The target was a LysR family transcriptional regulator from Cyanophyceae.

Target sequence: MFPFRQSFSGSCPHPNWDDLDFRHLKFAVAVAEQQSFVKAADHLQIDQGFLSRQIRLLEKRLGFELFDRRRRSPLTLTEAGKVFIKEACFILAHTQHAIESANKSIEAKKVV

Starting nanobody, numbered sequentially along the chain: EVQLVESGGGLVQAGGSLRLSCVASGISGRFLLMAWYRQPPGNERDWVATIALDDARYADSVKGRFTVSRDNAKNTLYLQMNSLEPEDTATYYCWDFFKNIWGQGTLVTVSS

Predicted complex (target, then binder):
């Protein structure tokens, strides 16, 4: 159990994973991959304004920015963004691996 | 349209080495999260390695023998396979996670 500074305005004084939507990891990585909110939204087949807003909300919950918006093209990652996007990529990849491993367990363990 | 094409497979003796290539074509942007999978004859597809940004993770069965790298200027992903064993015999596929595209595969046969 890690110590925290103290309780404050909310019942959850620090970000927790319950507040993070898993699909937002996919959004953030898509933006990083395309280096453009417009291109990422087109790839994801969603509204660009919605995507931009969801990324802003994610950054607010994380407490740091992922993208450096001072340059419009190509869109670049902040230093914290590089670290977070790398780990988000591995989380998504590991989720796929978990699904595949579970499927193999089902096939190997046939009902007798 | 984005396509992945694997090459570099072939017949090699146990203890030998091969380097596989996966060339991505068709579109600009980055390939942030890519993976190598393999399918042994008559078996399910198994995860081999994943690369995210500048870092890679490996299945235990290949760790220390296989190395993933990439050349972003050429949009090429590499799999260096050393100390090959007959159990490494499989069709090797590269996969882009977010674009959800697979190559057609390249066959590696390791003879004892």
């Amino acid at each position: 159990m890690f110590p925290f500074r103290q309780s404050f305005s909310g019942s959850c004084p620090h970000p927790n994973w319950d507040d993070l939507d898993f699909r937002h990891l996919k959004f953030a990585v898509a933006v990083a991959e395309q280096q453009s909110f417009v291109k990422a939204a087109d790839h994801l087949q969603i509204d660009q304004g919605f995507l931009s807003r969801q990324i802003r909300l994610l950054e607010k919950r994380l407490g740091f920015e992922l993208f450096d918006r001072r340059r419009r093209s190509p869109l670049t990652l902040t230093e914290a963004g590089k670290v977070f996007i790398k780990e988000a990529c591995f989380i998504l990849a590991h989720t796929q691996h978990a699904i595949e491993s579970a499927n193999k367990s089902i096939e190997a363990k046939k009902v007798v | 349209e984005v396509q992945l094409v694997e090459s570099g497979g072939g017949l090699v003796q146990a203890g030998g080495s091969l380097r596989l290539s996966c060339v991505a074509s068709g579109i600009s942007g980055r390939f942030l999260l890519m993976a190598w999978y393999r399918q042994p004859p008559g078996n399910e597809r198994d995860w081999v390695a994943t690369i995210a940004l500048d870092d890679a993770r490996y299945a235990d069965s290949v760790k220390g023998r296989f190395t993933v790298s990439r050349d972003n200027a050429k949009n090429t992903l590499y799999l260096q396979m050393n100390s090959l064993e007959p159990e490494d015999t499989a069709t090797y596929y590269c996969w882009d996670f977010f674009k959800n595209i697979w190559g057609q595969g390249t066959l590696v046969t390791v003879s004892s």

Every structure and outcome described here was computed, and none rests on a binding measurement.

## Design 1

The starting nanobody, the first reference, received G to P at position 29, L to F at 33 and A to E at 52. G29 had grazed target E33, L33 had rested against target C89 and A93, and A52 against C89 and F90. The changes were predicted to diminish binding greatly. No reliable binding mode emerged, so the contacts offered no explanation.

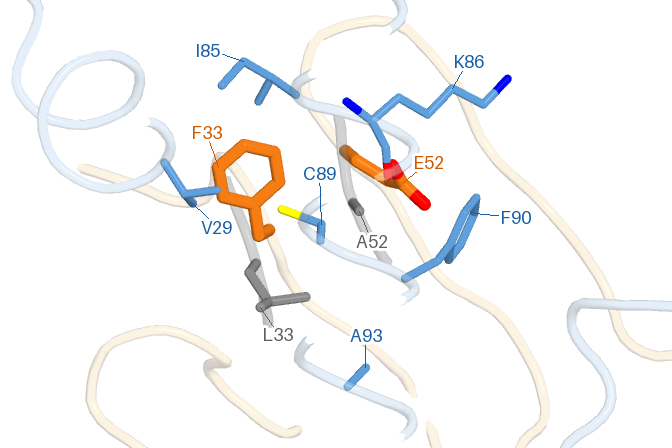
L to F at 33 and A to E at 52 near target C89, F90 and A93, with old side chains gray, new ones orange and target residues blue. Only one of the repeated predictions is pictured each time, with dashes for its possible hydrogen bonds; some don't hold up in repeat predictions, and the text doesn't count them.

## Design 2

L to F at position 33 recurred, with L to D at 53, R to Y at 57 and D to N at 96. On the target, L33 had touched C89 and A93, and L53 had touched K82, I85 and K86. R57 had met F90 and formed a salt bridge with E87, while D96 lay near the like-charged E33. Predicted binding diminished sharply. The complex could not be modelled with confidence, though losing a nonpolar contact and a salt bridge may have contributed.

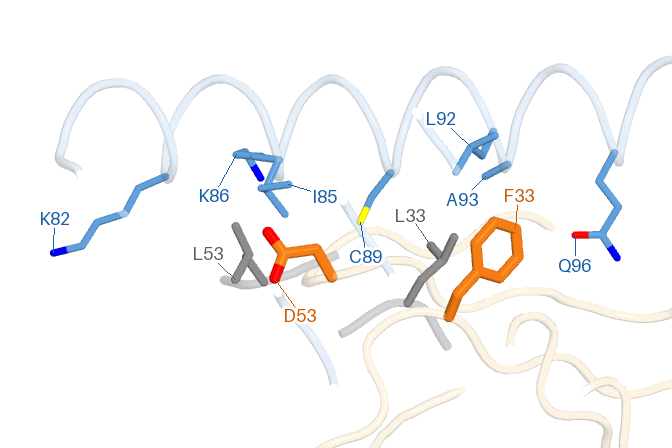
L to F at 33 and L to D at 53 beside target K82, I85, K86, C89 and A93.

## Design 3

The changes were F to N at position 31, T to Y at 50, L to W at 53 and D to W at 55. F31 had brushed target E33, T50 had touched F90, and L53 the K82, I85 and K86 patch. D55 had contacted F90 and paired with K86. Binding was predicted to stay about level, and the reference stood. Y50 hydrogen-bonded to the backbone of target A93 and W53 reached L77, but the salt bridges from positions 55 and 57 vanished. Gains and losses may have cancelled.

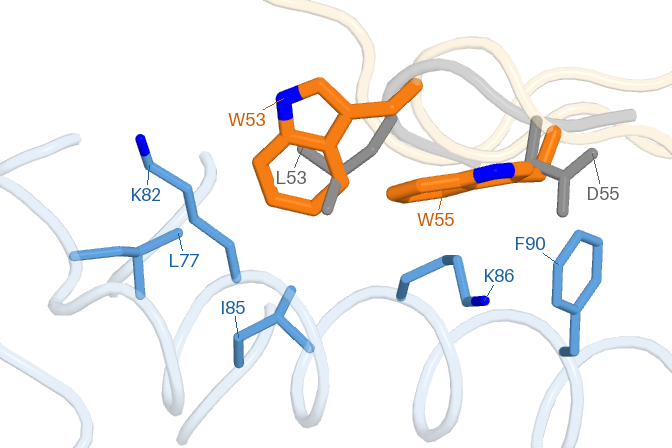
L to W at 53 and D to W at 55 with target L77, I85, K86 and F90.

## Design 4

This design combined R to N at position 30, L to M at 53 and F to Y at 97. R30 had shared a backbone hydrogen bond with target E33 and touched Q35, L53 had lain on K82, I85 and K86, and F97 on L92. The set was predicted to boost binding and became the reference. N30 added packing against target E33, M53 kept the same neighbors, and Y97 also reached Q96. Binder D54 gained a salt bridge to K86 as R57 lost its own. Broader packing plausibly helped, though no change could be credited alone.

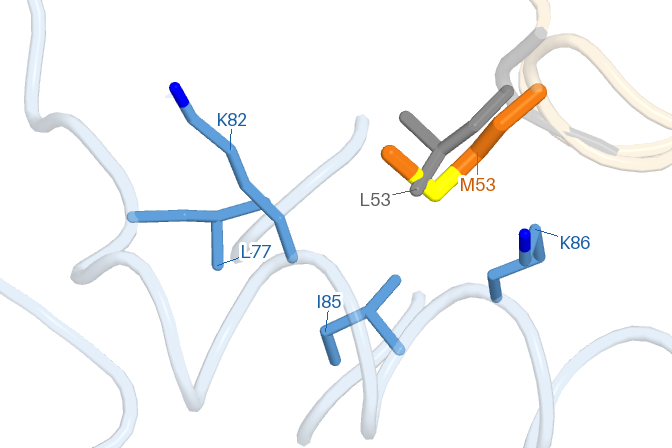
L to M at 53 among target K82, I85 and K86.

## Design 5

A single change, Y to A at position 97, removed the CDR3 ring that lay against target L92 and Q96. It was predicted to diminish binding. A97 made no lasting contact, and binder D54 lost its salt bridge while R57 regained one. In this reference the ring probably supplied packing that a methyl group could not replace.

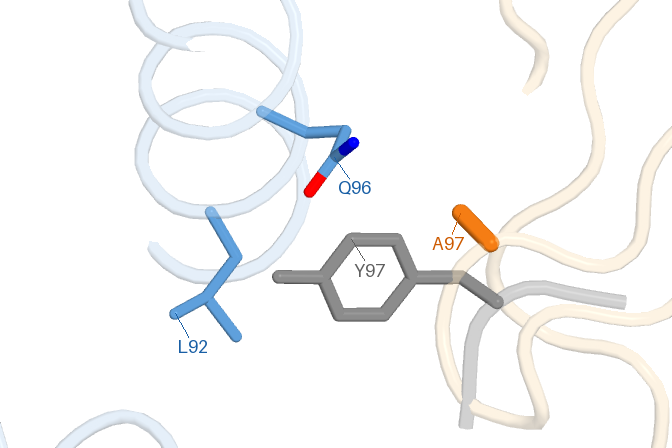
Y to A at 97 next to target L92 and Q96.

## Design 6

Next came L to S at position 33, R to K at 57 and F to I at 98. L33 had contacted target C89 and A93, R57 had touched F90, and F98 had spanned V29, E33 and L92. Modelled binding diminished. S33 hydrogen-bonded to target E33 but left C89 and A93, K57 stayed on F90, and I98 no longer reached E33. The smaller side chains likely covered too little of the target's helices.

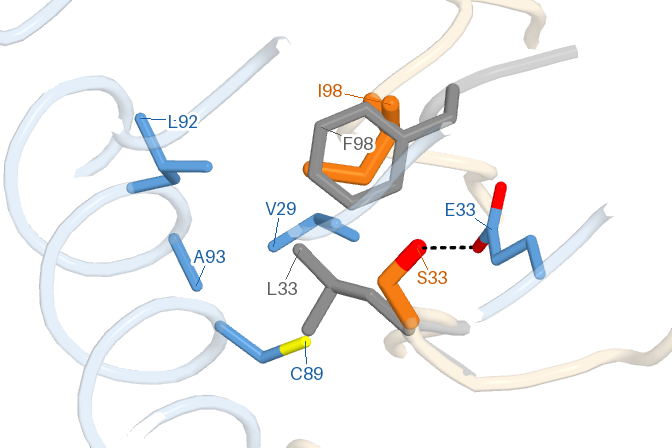
F to I at 98 and L to S at 33 with target V29, E33, C89, L92 and A93.

## Design 7

G to R at position 29, N to Y at 30 and L to V at 32 accompanied Y to F at 97. G29 had skimmed target E33 and Q34. N30 and L32 had both used their backbones to hydrogen-bond to E33, while touching Q35 and A32 respectively, and Y97 had covered L92 and Q96. The combination was predicted to diminish binding. R29 found no stable partner, F97 kept only L92, and Y30 and V32 merely leaned on E33. Losing both backbone bonds was a likely cost.

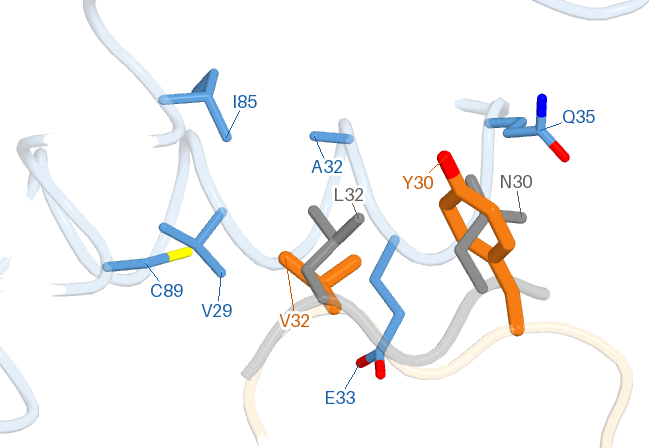
L to V at 32 and N to Y at 30 around target A32, E33 and Q35.

## Design 8

The changes were N to D at position 30, A to L at 52 and R to Y at 57. N30 had bonded to the backbone of target E33 and touched E33 and Q35, while A52 and R57 had both met F90. The prediction was for greatly diminished binding. D30 kept only the backbone bond, Y57 lost contact, and L52 spread onto target K86 and C89 as binder L33 came away from C89 and A93. The leucine may have crowded the interface, and an acid beside target E33 may have been repelled.

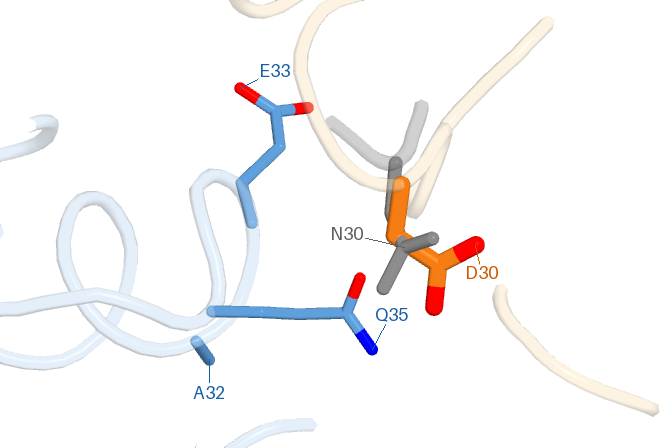
N to D at 30 beside target A32, E33 and Q35.

## Design 9

This design carried G to K at position 29, A to M at 52, Y to S at 97 and F to K at 98. G29 had lightly touched target E33 and Q34, and A52 had met F90. Y97 had covered L92 and Q96, and F98 had covered V29, E33 and L92. Binding was predicted to diminish steeply. No dependable complex was obtained, but placing a charge on the nonpolar V29 and L92 and enlarging position 52 were both plausible causes.

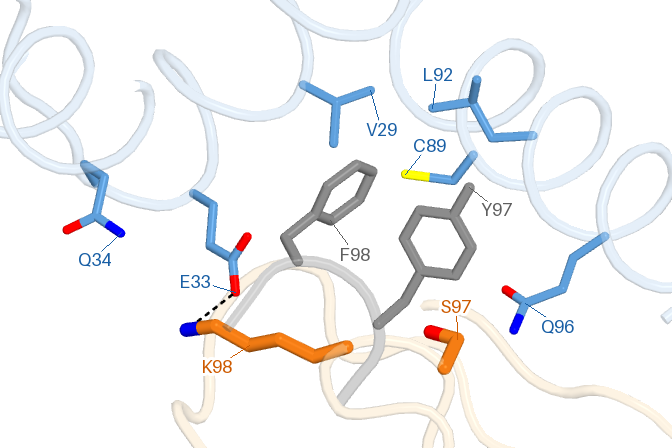
F to K at 98 and Y to S at 97 near target V29, E33, L92 and Q96.

## Design 10

The only change was L to Y at position 33, where the CDR1 leucine had touched target C89 and A93. It was predicted to boost binding, and this design became the reference. Y33 kept C89 and reached V29 and L92 in place of A93. Its ring apparently bridged nonpolar surfaces on two target helices. Aromatic bulk here was therefore unlikely to explain designs 1 and 2 by itself.

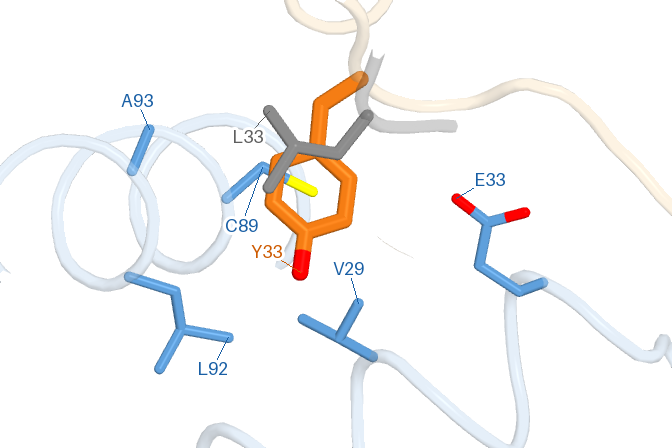
L to Y at 33 amid target V29, C89, L92 and A93.

## Design 11

N to R at position 30 and F to G at 31 were joined by Y to D at 97 and K to N at 99. N30 had bonded to the backbones of target A32 and E33, and F31 had grazed E33. Y97 now touched A93 and hydrogen-bonded to target H97, while K99 formed a salt bridge with E33. Together the changes were predicted to boost binding, giving a new reference.

The backbones of R30 and G31 each gained a hydrogen bond to target E33, binder S28 bonded to Q34, and binder D96 no longer sat close to E33. D97 only brushed L92, and N99 lost contact. Glycine's flexibility may have let CDR1 close around E33, outweighing the CDR3 losses, but no change was isolated.

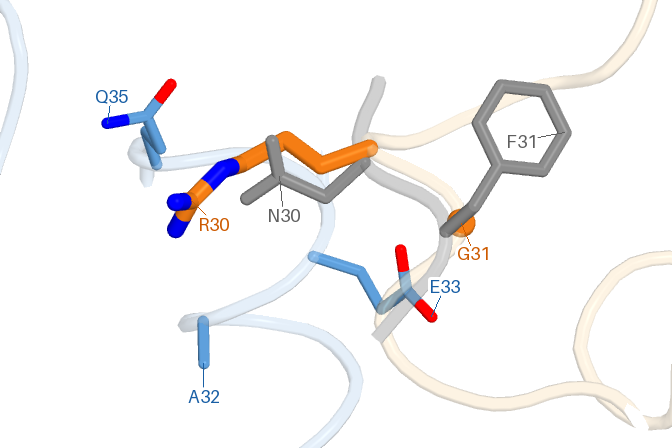
N to R at 30 and F to G at 31 with target A32, E33 and Q35.

## Design 12

CDR1 received S to N at position 28, G to T at 31 and L to Y at 32. S28 had hydrogen-bonded to target Q34, the G31 and L32 backbones had bonded to E33, and L32 had also touched A32. Predicted binding diminished substantially. Y32 reached target I85 and C89, but N28 lost Q34, and positions 30 and 31 each lost a bond to E33. The added packing apparently could not offset a disrupted hydrogen-bond network.

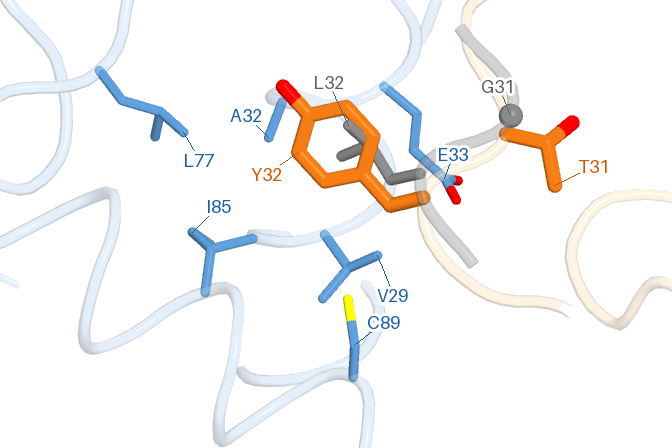
L to Y at 32 and G to T at 31 near target A32, E33, I85 and C89.

## Design 13

D to S at position 97 replaced a residue that had only skimmed target L92. The change was predicted to diminish binding. S97 made an equally faint contact with A93, so the contacts did not account for the result.

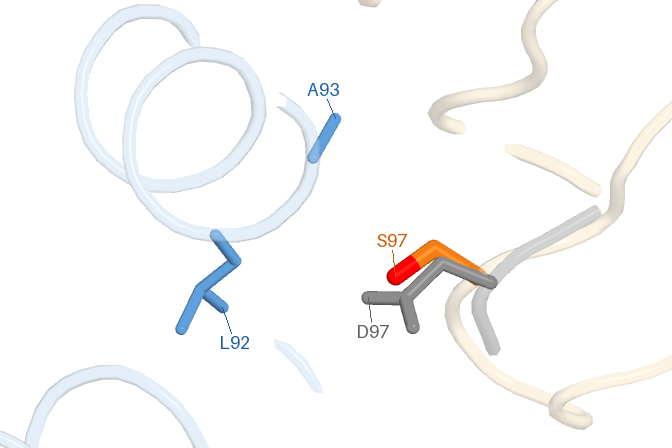
D to S at 97 beside target L92 and A93.

## Design 14

The changes were S to D at position 28, L to I at 32, M to L at 53 and F to I at 98. S28 had bonded to target Q34, and M53 had covered K82, I85 and K86. L32 had touched A32 and E33, and F98 had touched A30, E33, Q34 and H43, with backbone bonds to E33 and H43 respectively. A large predicted drop in binding followed. I32, L53 and I98 kept their neighbors, yet all three hydrogen bonds disappeared. Isoleucine, which branches close to the backbone, may have shifted the loops.

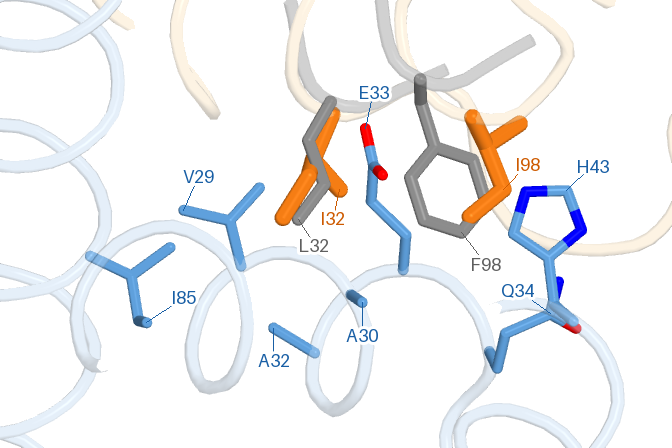
F to I at 98 and L to I at 32 with target A30, A32, E33, Q34 and H43.

## Design 15

A to W at position 52 altered the CDR2 residue resting on target F90. This change was predicted to diminish binding severely, and no credible binding mode remained. There was probably no room for tryptophan against the helix. Every other design that enlarged position 52 had also fared badly, though each carried additional changes.

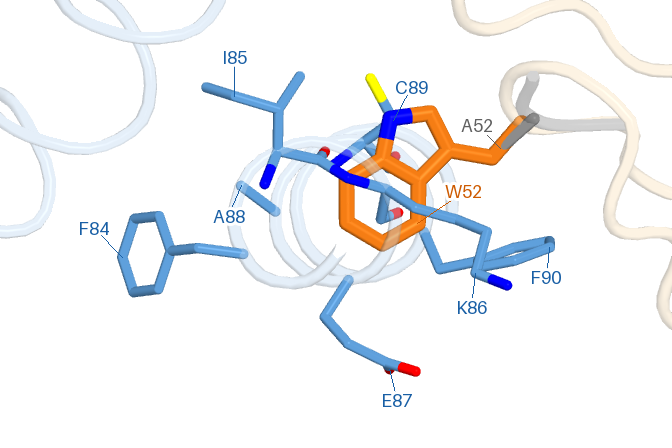
A to W at 52, overlaid on the reference pose, near target K86, C89 and F90.

## Design 16

S to T at position 28 came with L to R at 32 and T to Y at 50. S28 had bonded to target Q34, L32 had lain against A32 and E33, and T50 against F90. Binding was predicted to diminish greatly, and the binder could not be placed reliably. Since design 3 had tolerated Y50, the CDR1 changes were likelier causes, particularly a long charged side chain in place of leucine.

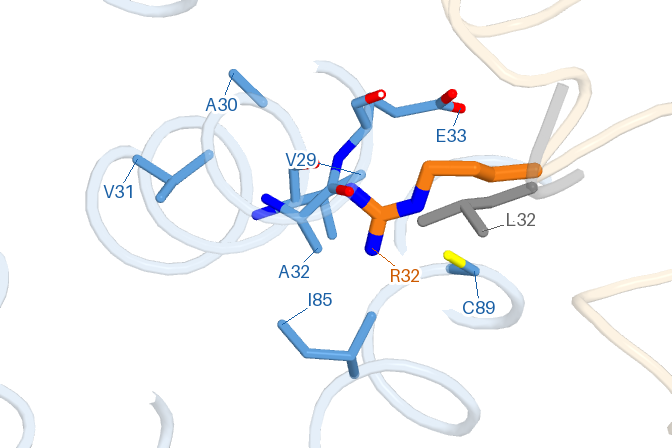
L to R at 32, overlaid on the reference pose, among target V29, A32, E33 and I85.

## Design 17

This design had R to H at position 30, M to S at 53 and A to Y at 56. R30 had bonded twice to target E33 and touched Q35, M53 had covered K82, I85 and K86, and A56 had grazed F90. Modelled binding diminished sharply. Without a trustworthy complex the cause was uncertain, although serine could hardly have covered methionine's patch.

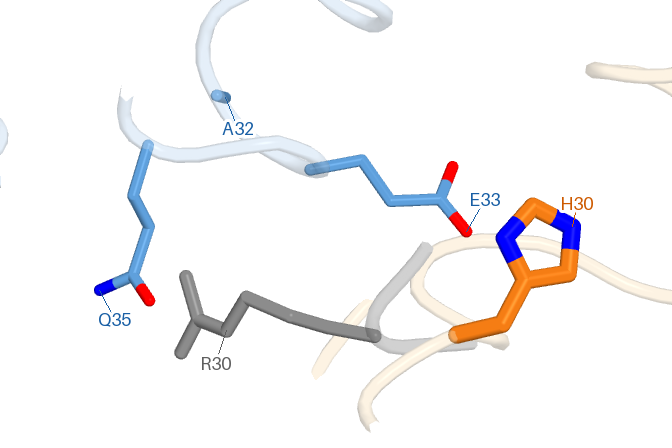
R to H at 30 next to target A32, E33 and Q35.

## Design 18

The changes were R to Q at position 30, A to M at 52, W to F at 95 and F to Y at 98. R30 had engaged target E33 and Q35, A52 had met F90, W95 had covered A93 and Q96, and F98 had a backbone bond to H43. The set was predicted to diminish binding greatly. Q30 and Y98 gained hydrogen bonds to target Q35 and Q34, but the H43 bond went and F95 lost contact. M52 stayed on F90, while binder D54 lost its salt bridge with K86. Crowding at 52 and lost packing at 95 were plausible reasons.

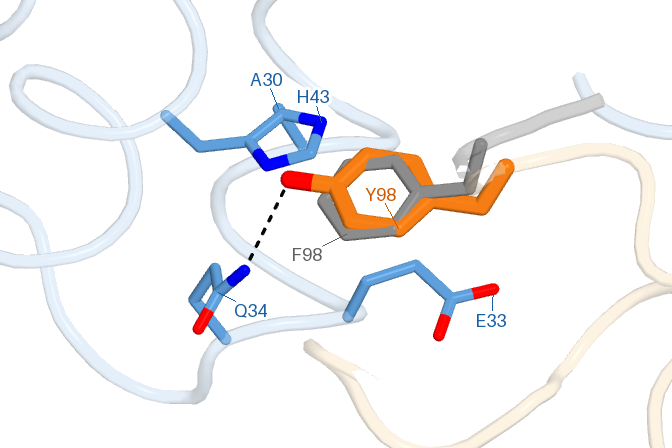
F to Y at 98 with target A30, E33, Q34 and H43.

## What the predictions favored

Design 11 was the best overall, with a confidently modelled interface and predicted binding far above that of the start. It retained M53 from design 4 and Y33 from design 10, added G31, D97 and N99, and restored R30.

Final sequence: EVQLVESGGGLVQAGGSLRLSCVASGISGRGLYMAWYRQPPGNERDWVATIAMDDARYADSVKGRFTVSRDNAKNTLYLQMNSLEPEDTATYYCWDDFNNIWGQGTLVTVSS

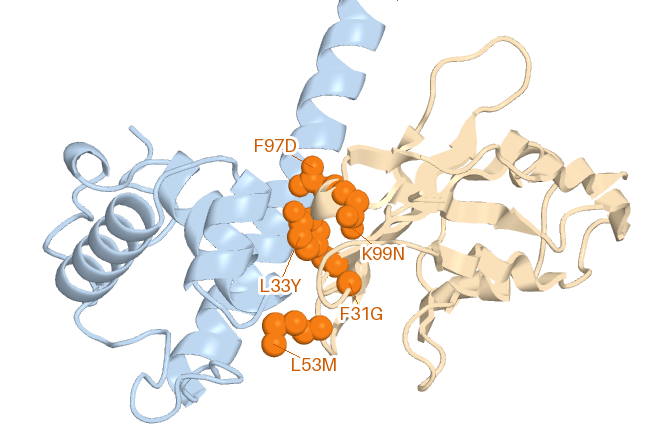
The final complex, with the target pale blue, the binder pale orange and side chains that differ from the start as orange spheres.

The predictions favored a CDR1 that held target E33 through the backbone of R30, G31 and L32, with S28 bonding to Q34. They also favored aromatic cover for the helices: binder Y33 on target V29, C89, L92 and A93, W95 on A93 and Q96, and F98 beside A30 and H43. Of these, only Y33 was tested alone. Position 97 depended on context, with tyrosine preferred to alanine in one reference and aspartate to serine in another.

In CDR2, the models favored a small residue at 52 against target F90 and a sizeable nonpolar one at 53 over K82, I85 and K86. Complementary charges accompanied this packing: binder D54 and D55 paired with target K86, R57 with E87, and framework R45 and D46 with E100 and K104.

The predictions argued most clearly against bulk at position 52. Replacing L32 or F98, or putting small polar residues at 33 or 53, also accompanied weaker predicted binding, though always alongside other changes. New contacts generally failed to compensate when the backbone bonds to target E33 were lost.